The target is Protein PBDC1 homolog, from Dikarya.

Target sequence: MDPLDNMAGAPVPKNFDAENAQNNEDIEKQFAVKVVQHMQTYWSILERVKGSSLRLTKIDDEIMEHLKEAFPDFDPAAKVDEDAMKSKDGKNRWREFMMKYEKKVDDYNFGTMVRDSPKVEYEENTTIFVPRMQFYAFEIARNRAGLNDWIYEQAQAKKAKSK

Starting binder: QDDSFGAFDYDNREFYRMLYRAFKKLLEEVEKEARESGGEDSEELREIIRLIKIVIKVLKRWLEKN

A model of the two together, with the target as the first chain:
């Protein structure tokens, strides 16, 4: 199962109605809604299913092979080094990485939010705005290493306690 | 209209400013919806508001540094 395939159906606030308005302000709000829906849905999925059993795209294997070639010292457990990522060379390397998916992944360059470490939740000081392919690279690697499984275990413990 | 709207750009300050405004507007609309529903909102709506606030802070911090 590809749990992220259904993110387009996530809840939208009732007073946001893209069907009745086709202007720049409504397009901007659609983007904002999609960003928040992506964060909410992904976290919800991690709470319901162990990350180590998840597939995020149809081509996760290809993405991970490419990540190993392009960033051979990548460590999914590490906190993201924002200075290195935002350097001229770092940005160019990530742009080059994601451009391979222009015709393979529909949302390959869509802006999205990623946690700066697998050990934290989304918070104001732990969240980074990145392109979707960078999100996939980080989160697929984190999931395969079991580094997100604590989110599932924490959610199950909360359900058991609240009974 | 711009069909590439939402395409990520590491360095575009105007894109970050536009996003910041869009998220501020979205927050106002969602908070108004929450008040008008008379407190019947689900935990889902409260979580959406929390996430919007996180995004606003991320964008604001970036704009203040750049």
């Amino acid at each position: 199962m590809d749990p992220l395939d259904n993110m387009a159906g996530a809840p939208v606030p009732k007073n946001f109605d893209a069907e009745n308005a086709q202007n720049n302000e409504d397009i901007e709000k659609q983007f904002a809604v999609k960003v928040v829906q992506h964060m909410q849905t992904y976290w919800s999925i991690l709470e319901r299913v162990k990350g180590s059993s998840l597939r995020l795209t149809k081509i996760d294997d290809e993405i991970m092979e490419h990540l190993k070639e392009a960033f051979p010292d990548f460590d999914p457990a590490a906190k993201v080094d924002e200075d290195a990522m935002k350097s001229k060379d770092g940005k160019n390397r990530w742009r080059e990485f994601m451009m391979k998916y222009e015709k393979k992944v529909d949302d390959y360059n869509f802006g999205t939010m990623v946690r700066d470490s697998p050990k934290v939740e989304y918070e104001e000081n732990t969240t980074i705005f990145v392109p979707r392919m960078q999100f996939y690279a980080f989160e697929i690697a984190r999931n395969r290493a079991g580094l997100n499984d604590w989110i599932y275990e924490q959610a199950q413990a909360k359900k058991a306690k609240s009974k | 209209q711009d069909d590439s709207f939402g395409a990520f750009d590491y360095d575009n300050r105007e894109f970050y400013r536009m996003l910041y405004r869009a998220f501020k507007k979205l927050l106002e609309e969602v908070e108004k919806e929450a008040r008008e529903s008379g407190g019947e909102d689900s935990e889902e709506l409260r979580e959406i508001i929390r996430l919007i606030k996180i995004v606003i802070k991320v964008l604001k911090r970036w704009l203040e540094k750049n």

Every structure and binding outcome here is a computational prediction, not a measurement.

## Candidate 1

Problem: What happens with F5L and Y10W in the binder's opening loop and M18Q in helix 1?

Solution: The candidate ranks about level, so the starting binder remains the current lead. L5 and Q18 keep their predecessors' partners. W10 loses tyrosine's hydrogen bond to target Q134 and its contact with R95, but reaches target M85 and K86, perhaps an even trade.

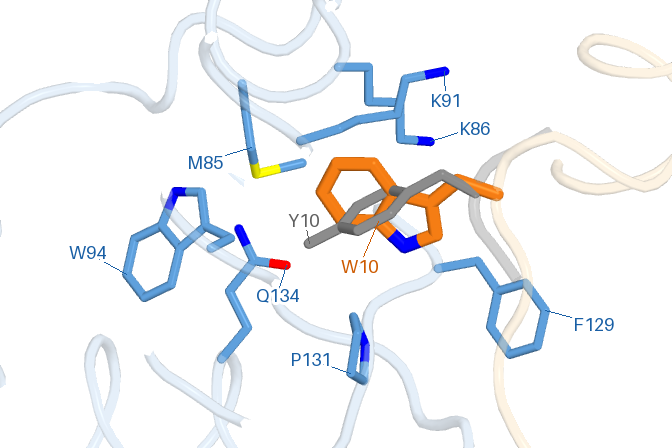
Y10W near target M85, K86 and Q134, with the old side chain gray, the new orange and target residues blue. The close-ups each come from a single predicted structure, whose polar contacts are dashed; some don't hold up in repeat predictions, and the text doesn't count them.

## Candidate 2

Problem: Do G6S in the loop and E44R and K65E in helix 2 help?

Solution: They are predicted to be neutral and are dropped. S6 settles against target F31 and F110. Binder positions 44 and 65 have little or no target contact, which may explain why reversing their charges is tolerated.

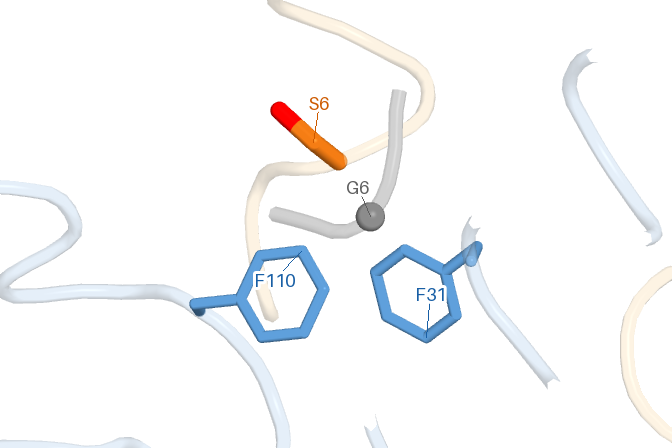
G6S beside target F31 and F110.

## Candidate 3

Problem: How does the binder fare with F5M, F8R, E29R and E44T?

Solution: It ranks far lower. In the loop, R8 gives up phenylalanine's backbone hydrogen bond to target N109 and its packing against G111, F129, V130 and P131, and sits near positive target R95. In helix 1, R29 replaces a salt bridge to target K29 with another pairing of like charges. Lost packing and repulsion probably both contribute.

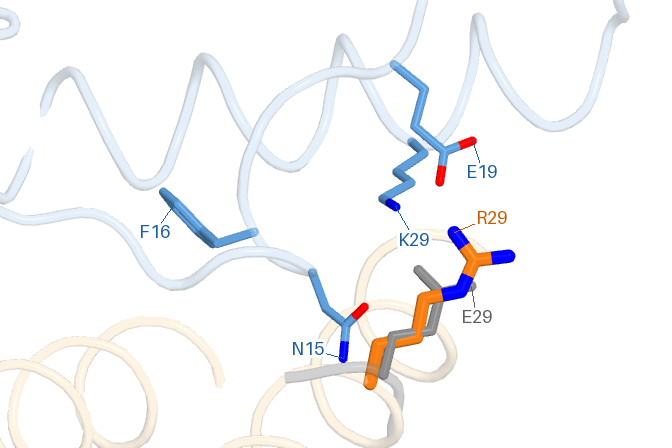
E29R near target F16 and K29.

## Candidate 4

Problem: What comes of Y10W with L19A and K25R in helix 1 and I54V in helix 2?

Solution: This set is predicted to strengthen binding and becomes the current lead. The broad ring of W10 now reaches target W94 and M98, while R25 forms salt bridges with both target E25 and E28. The smaller A19 and V54 shed some contacts. Y10W also appears in neutral candidate 1, so it cannot take sole credit.

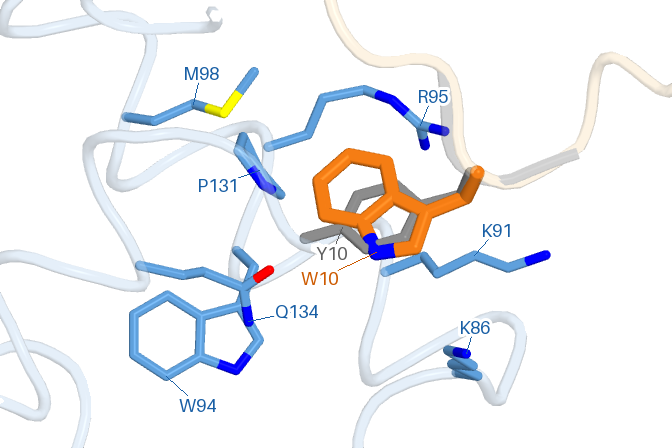
Y10W among target K91, W94, R95 and M98.

## Candidate 5

Problem: What do F23L and E29S in helix 1 do alongside I48R in helix 2?

Solution: The ranking hardly moves, and the current lead stays. L23 retains target A32 but loses V35 and V36, S29 drops the salt bridge to target K29, and R48 only grazes the surface. The contacts do not explain why these losses are tolerated.

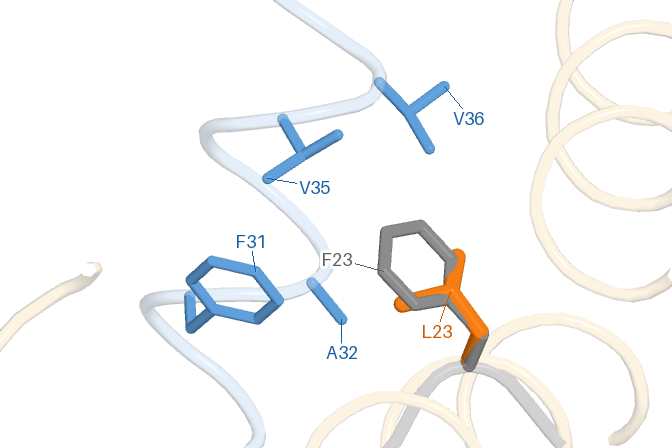
F23L beside target A32, V35 and V36.

## Candidate 6

Problem: How do Q1E at the binder's tip and F15Y and Y16I in helix 1 perform?

Solution: They score below the current lead. Y15 and I16 still touch target F129, but binder residues 15 and 18 lose target F31. Tyrosine's hydroxyl may suit this nonpolar patch poorly. E1 makes no lasting contact.

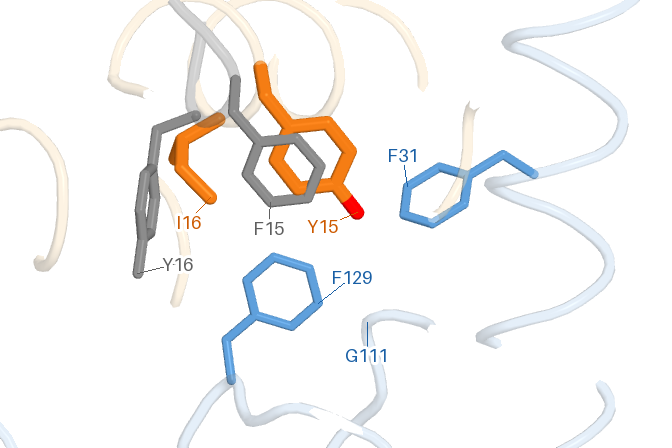
F15Y and Y16I near target F31 and F129.

## Candidate 7

Problem: What follows from D2Y and F8L in the loop, plus E44H?

Solution: The predicted effect is neutral, and none is kept. Y2 loses a hydrogen bond to target Y108 but removes a like charge near target E102, while H44 leaves target A10. L8 preserves the backbone bond to target N109 and most of the packing, suggesting leucine can stand in for the ring.

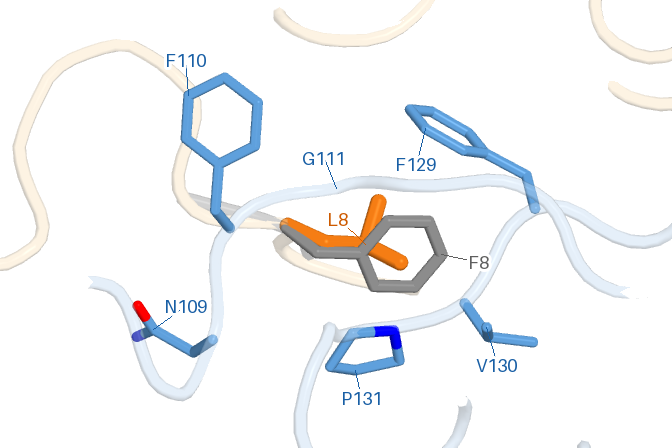
F8L beside target N109, F129, V130 and P131.

## Candidate 8

Problem: Where does a candidate with F15I, E44R, I48Y and V54I rank?

Solution: It ranks lower. I15 loses target F31 and F129, and the binder shifts position. Y48 gains packing against target A10, V36 and Q40, while I54 keeps valine's partners. The missing aromatic ring at position 15 is a plausible cause.

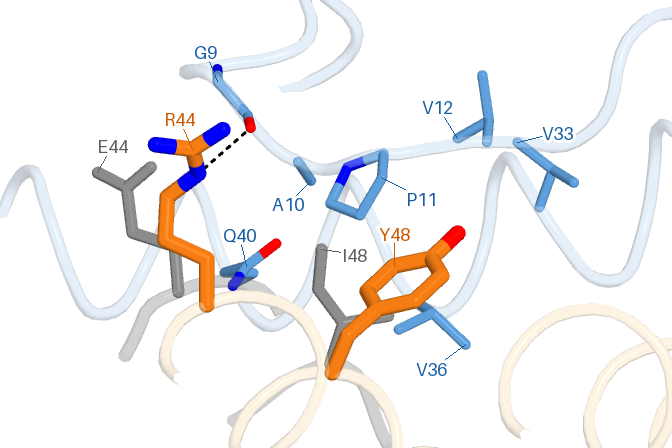
I48Y and E44R near target G9, A10, V36 and Q40.

## Candidate 9

Problem: What is the effect of G6I, M18Y and, in helix 2, K57R?

Solution: Together they are predicted to weaken binding. I6 touches target F31 but lacks glycine's backbone hydrogen bond to target G111, and binder residues 5 and 18 both lose F31. A branched side chain may crowd the loop. R57 preserves the salt bridge to target E124.

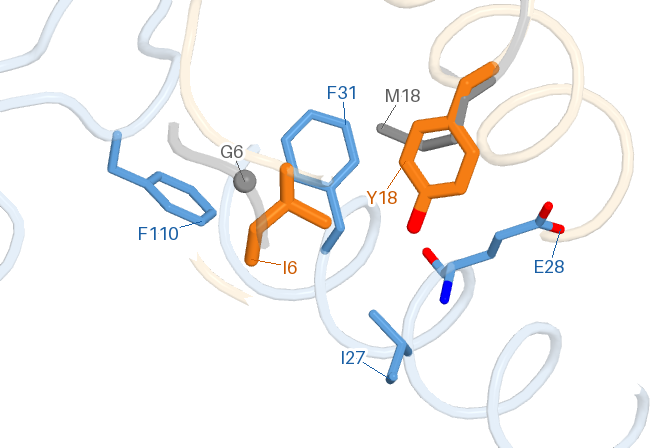
G6I and M18Y around target E28 and F31.

## Candidate 10

Problem: Does the binder benefit from F8M with E29Y and E33R in helix 1?

Solution: The combination is predicted to be deleterious. M8 keeps its backbone bond but loses target G111 and P131, and nearby binder W10 loses target W94 and R95, suggesting a less snug loop. Y29 gives up the salt bridge to target K29, and R33 leaves target P13.

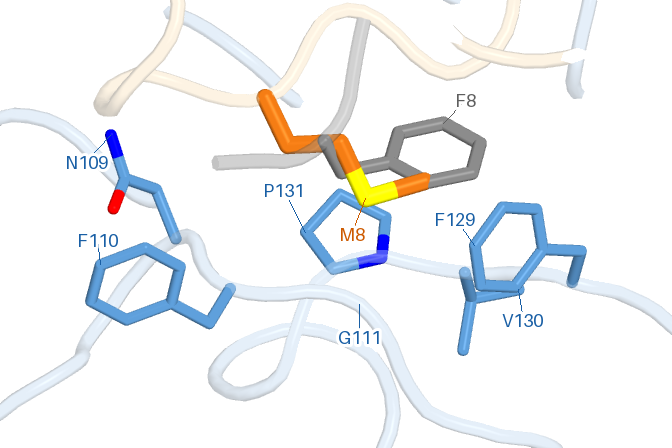
F8M near target N109, G111 and P131.

## Candidate 11

Problem: What if F5L and M18Q are combined with L59T in helix 2?

Solution: The candidate ranks higher and becomes the current lead. L5 still meets target E28 and F31, Q18 largely withdraws, and T59 stays against target F129. Binder F23 gains target M113 and F129. That wider hydrophobic contact may outweigh the polar bonds lost elsewhere, though no single change is isolated.

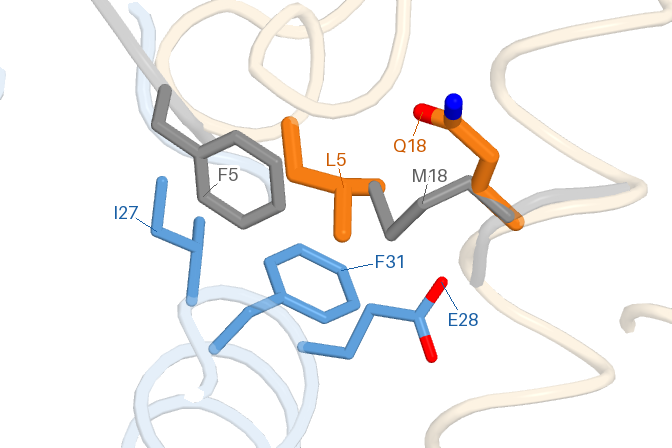
F5L and M18Q beside target I27, E28 and F31.

## Candidate 12

Problem: How do D11Y in the loop and Q18I, F23Y and E29D in helix 1 fare?

Solution: They score far below the current lead. Y11 loses the salt bridge to target K91. Y23 hydrogen-bonds to the backbone of target A32 but loses F31 and M113, perhaps because its hydroxyl fits this hydrophobic site poorly. The binder shifts, and its F8 loses the backbone bond to target N109.

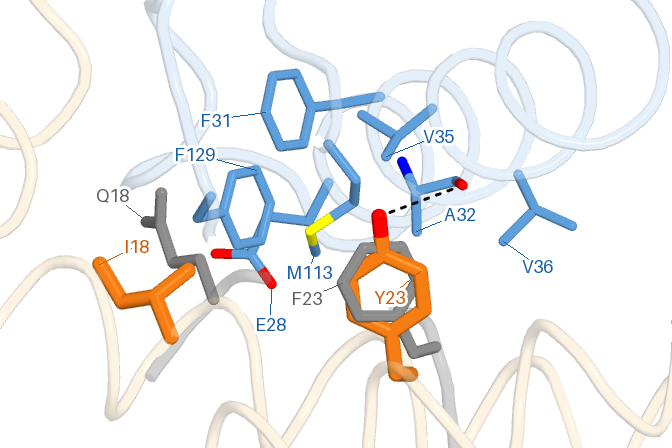
F23Y and Q18I near target E28, F31, A32 and M113.

## Candidate 13

Problem: What do E28A in binder helix 1 and V55L and K57A in helix 2 bring?

Solution: They rank about the same and are set aside. A28 lies outside the interface. L55 adds target V35 and V36 while binder F23 loses target V36 and M113, so packing seems merely redistributed. A57 touches target E124 without a salt bridge.

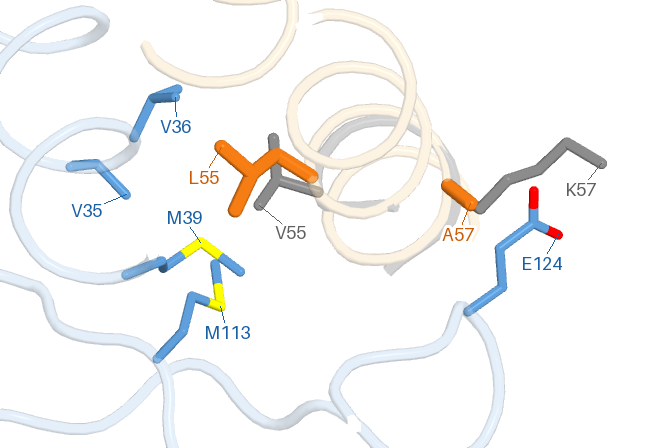
V55L and K57A with target V35, V36, M39 and E124.

## Candidate 14

Problem: How does the binder respond to L5M, F15H, E44D and, in helix 2, I52Q?

Solution: Binding is predicted to weaken. Although M5 adds target I27 and Q52 retains target V36, the more polar H15 loses target F31 and F129. As in candidates 6 and 8, this hints that position 15 prefers phenylalanine.

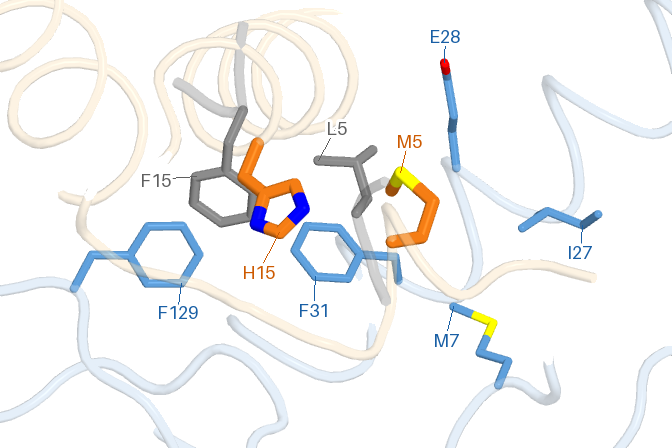
L5M and F15H near target I27, F31 and F129.

## Candidate 15

Problem: Do D2L in the loop and E47S and K57A in helix 2 make a difference?

Solution: They are predicted to be neutral, leaving the current lead in place. L2 picks up target I27, and S47 stays clear of the target. A57 again removes the salt bridge to target E124, which therefore looks dispensable.

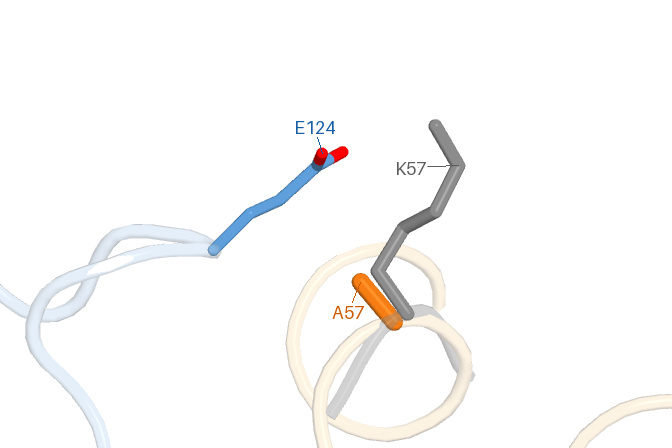
K57A beside target E124.

## Candidate 16

Problem: What results from D11N, R21P in helix 1, and L51K and V54A in helix 2?

Solution: The candidate ranks much lower. N11 trades the salt bridge to target K91 for a hydrogen bond. P21 loses the bridge to target E28 and may distort its helix. K51 adds contacts but brings a charge near hydrophobic target M39, and A54 loses target T127. Any of these could contribute.

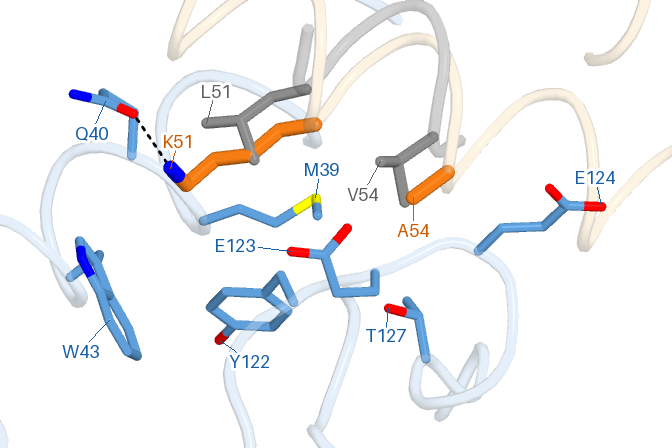
L51K and V54A among target M39, Q40, Y122 and T127.

## Candidate 17

Problem: Where do A22R and F23L in helix 1, with E44S and R50A in helix 2, leave the binder?

Solution: It scores far below the current lead. R22 loses alanine's packing against target E28, L23 retains only target A32, and A50 loses the hydrogen bond to the backbone of target Y122. Because F23L is tolerated in candidate 5, the cause may lie in the other changes or in F23's now broader role.

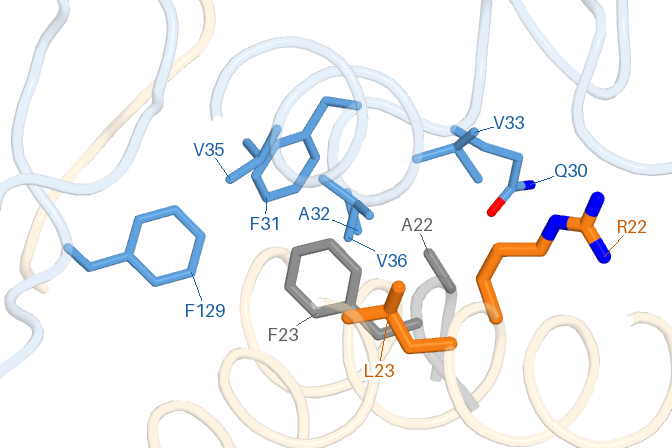
F23L and A22R near target F31, A32, V35 and V36.

## Candidate 18

Problem: What about E33Q together with E44D, I48V and L51Y?

Solution: The ranking is essentially unchanged, and the changes are dropped. Y51 keeps target M39, Q40 and Y122, suggesting room for a large uncharged side chain. Q33 still touches target P13, while V48 exchanges target V12 and F16 for P11.

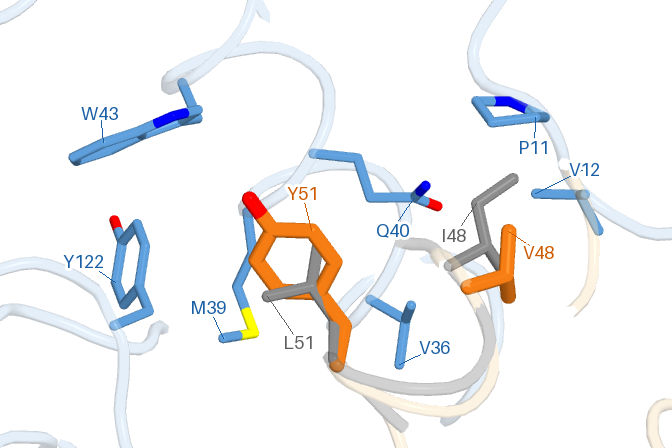
L51Y and I48V with target P11, M39, Q40 and Y122.

## Candidate 19

Problem: How does A7N in the loop perform with E33A, V55P and T59L?

Solution: The set is predicted to be neutral and is not adopted. N7 only brushes target N109, and A33 loses target P13 and K14. P55 retains target M39 and M113, and L59 retains target F129. Preserved packing may explain this tolerance, although proline usually strains a helix.

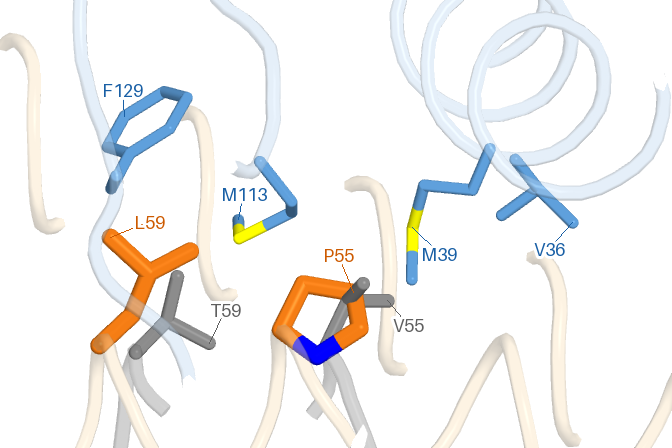
V55P and T59L near target M39, M113 and F129.

## What this target wants

Candidate 11 is the best design and ranks far higher than the start. It carries F5L, Y10W, M18Q, L19A, K25R, I54V and L59T.

Final binder: QDDSLGAFDWDNREFYRQAYRAFKRLLEEVEKEARESGGEDSEELREIIRLIKVVIKVTKRWLEKN

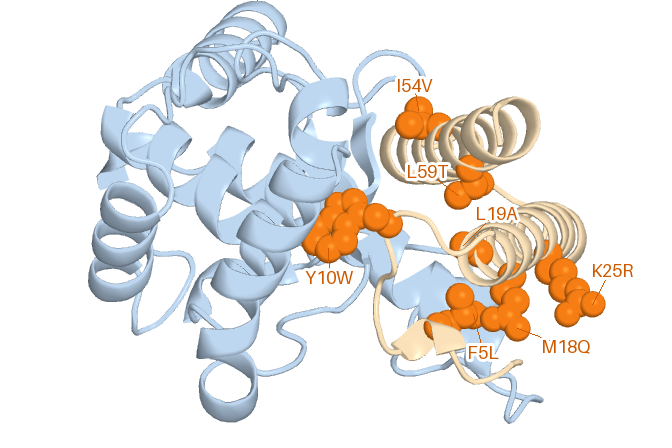
The final complex, with the target pale blue, the binder pale orange and side chains that differ from the start as orange spheres.

In the binder's loop, the predictions favor phenylalanine or leucine at 8, backbone-bonded to target N109, tryptophan at 10 against target W94 and M98, and aspartate at 11 near target K91.

In helix 1, they favor phenylalanines at 15 and 23 on the hydrophobic surface around target F31 and F129, a small residue at 22, and arginines at 21 and 25 facing target E28. In helix 2, uncharged side chains at 51, 54 and 55 cover target M39, M113 and T127.

Since changes come in groups, these preferences are inferences. The predictions argue against positive charges at binder positions 8, 29 and 51, more polar rings at 15 and 23, bulk at 6 and 22, and proline at 21.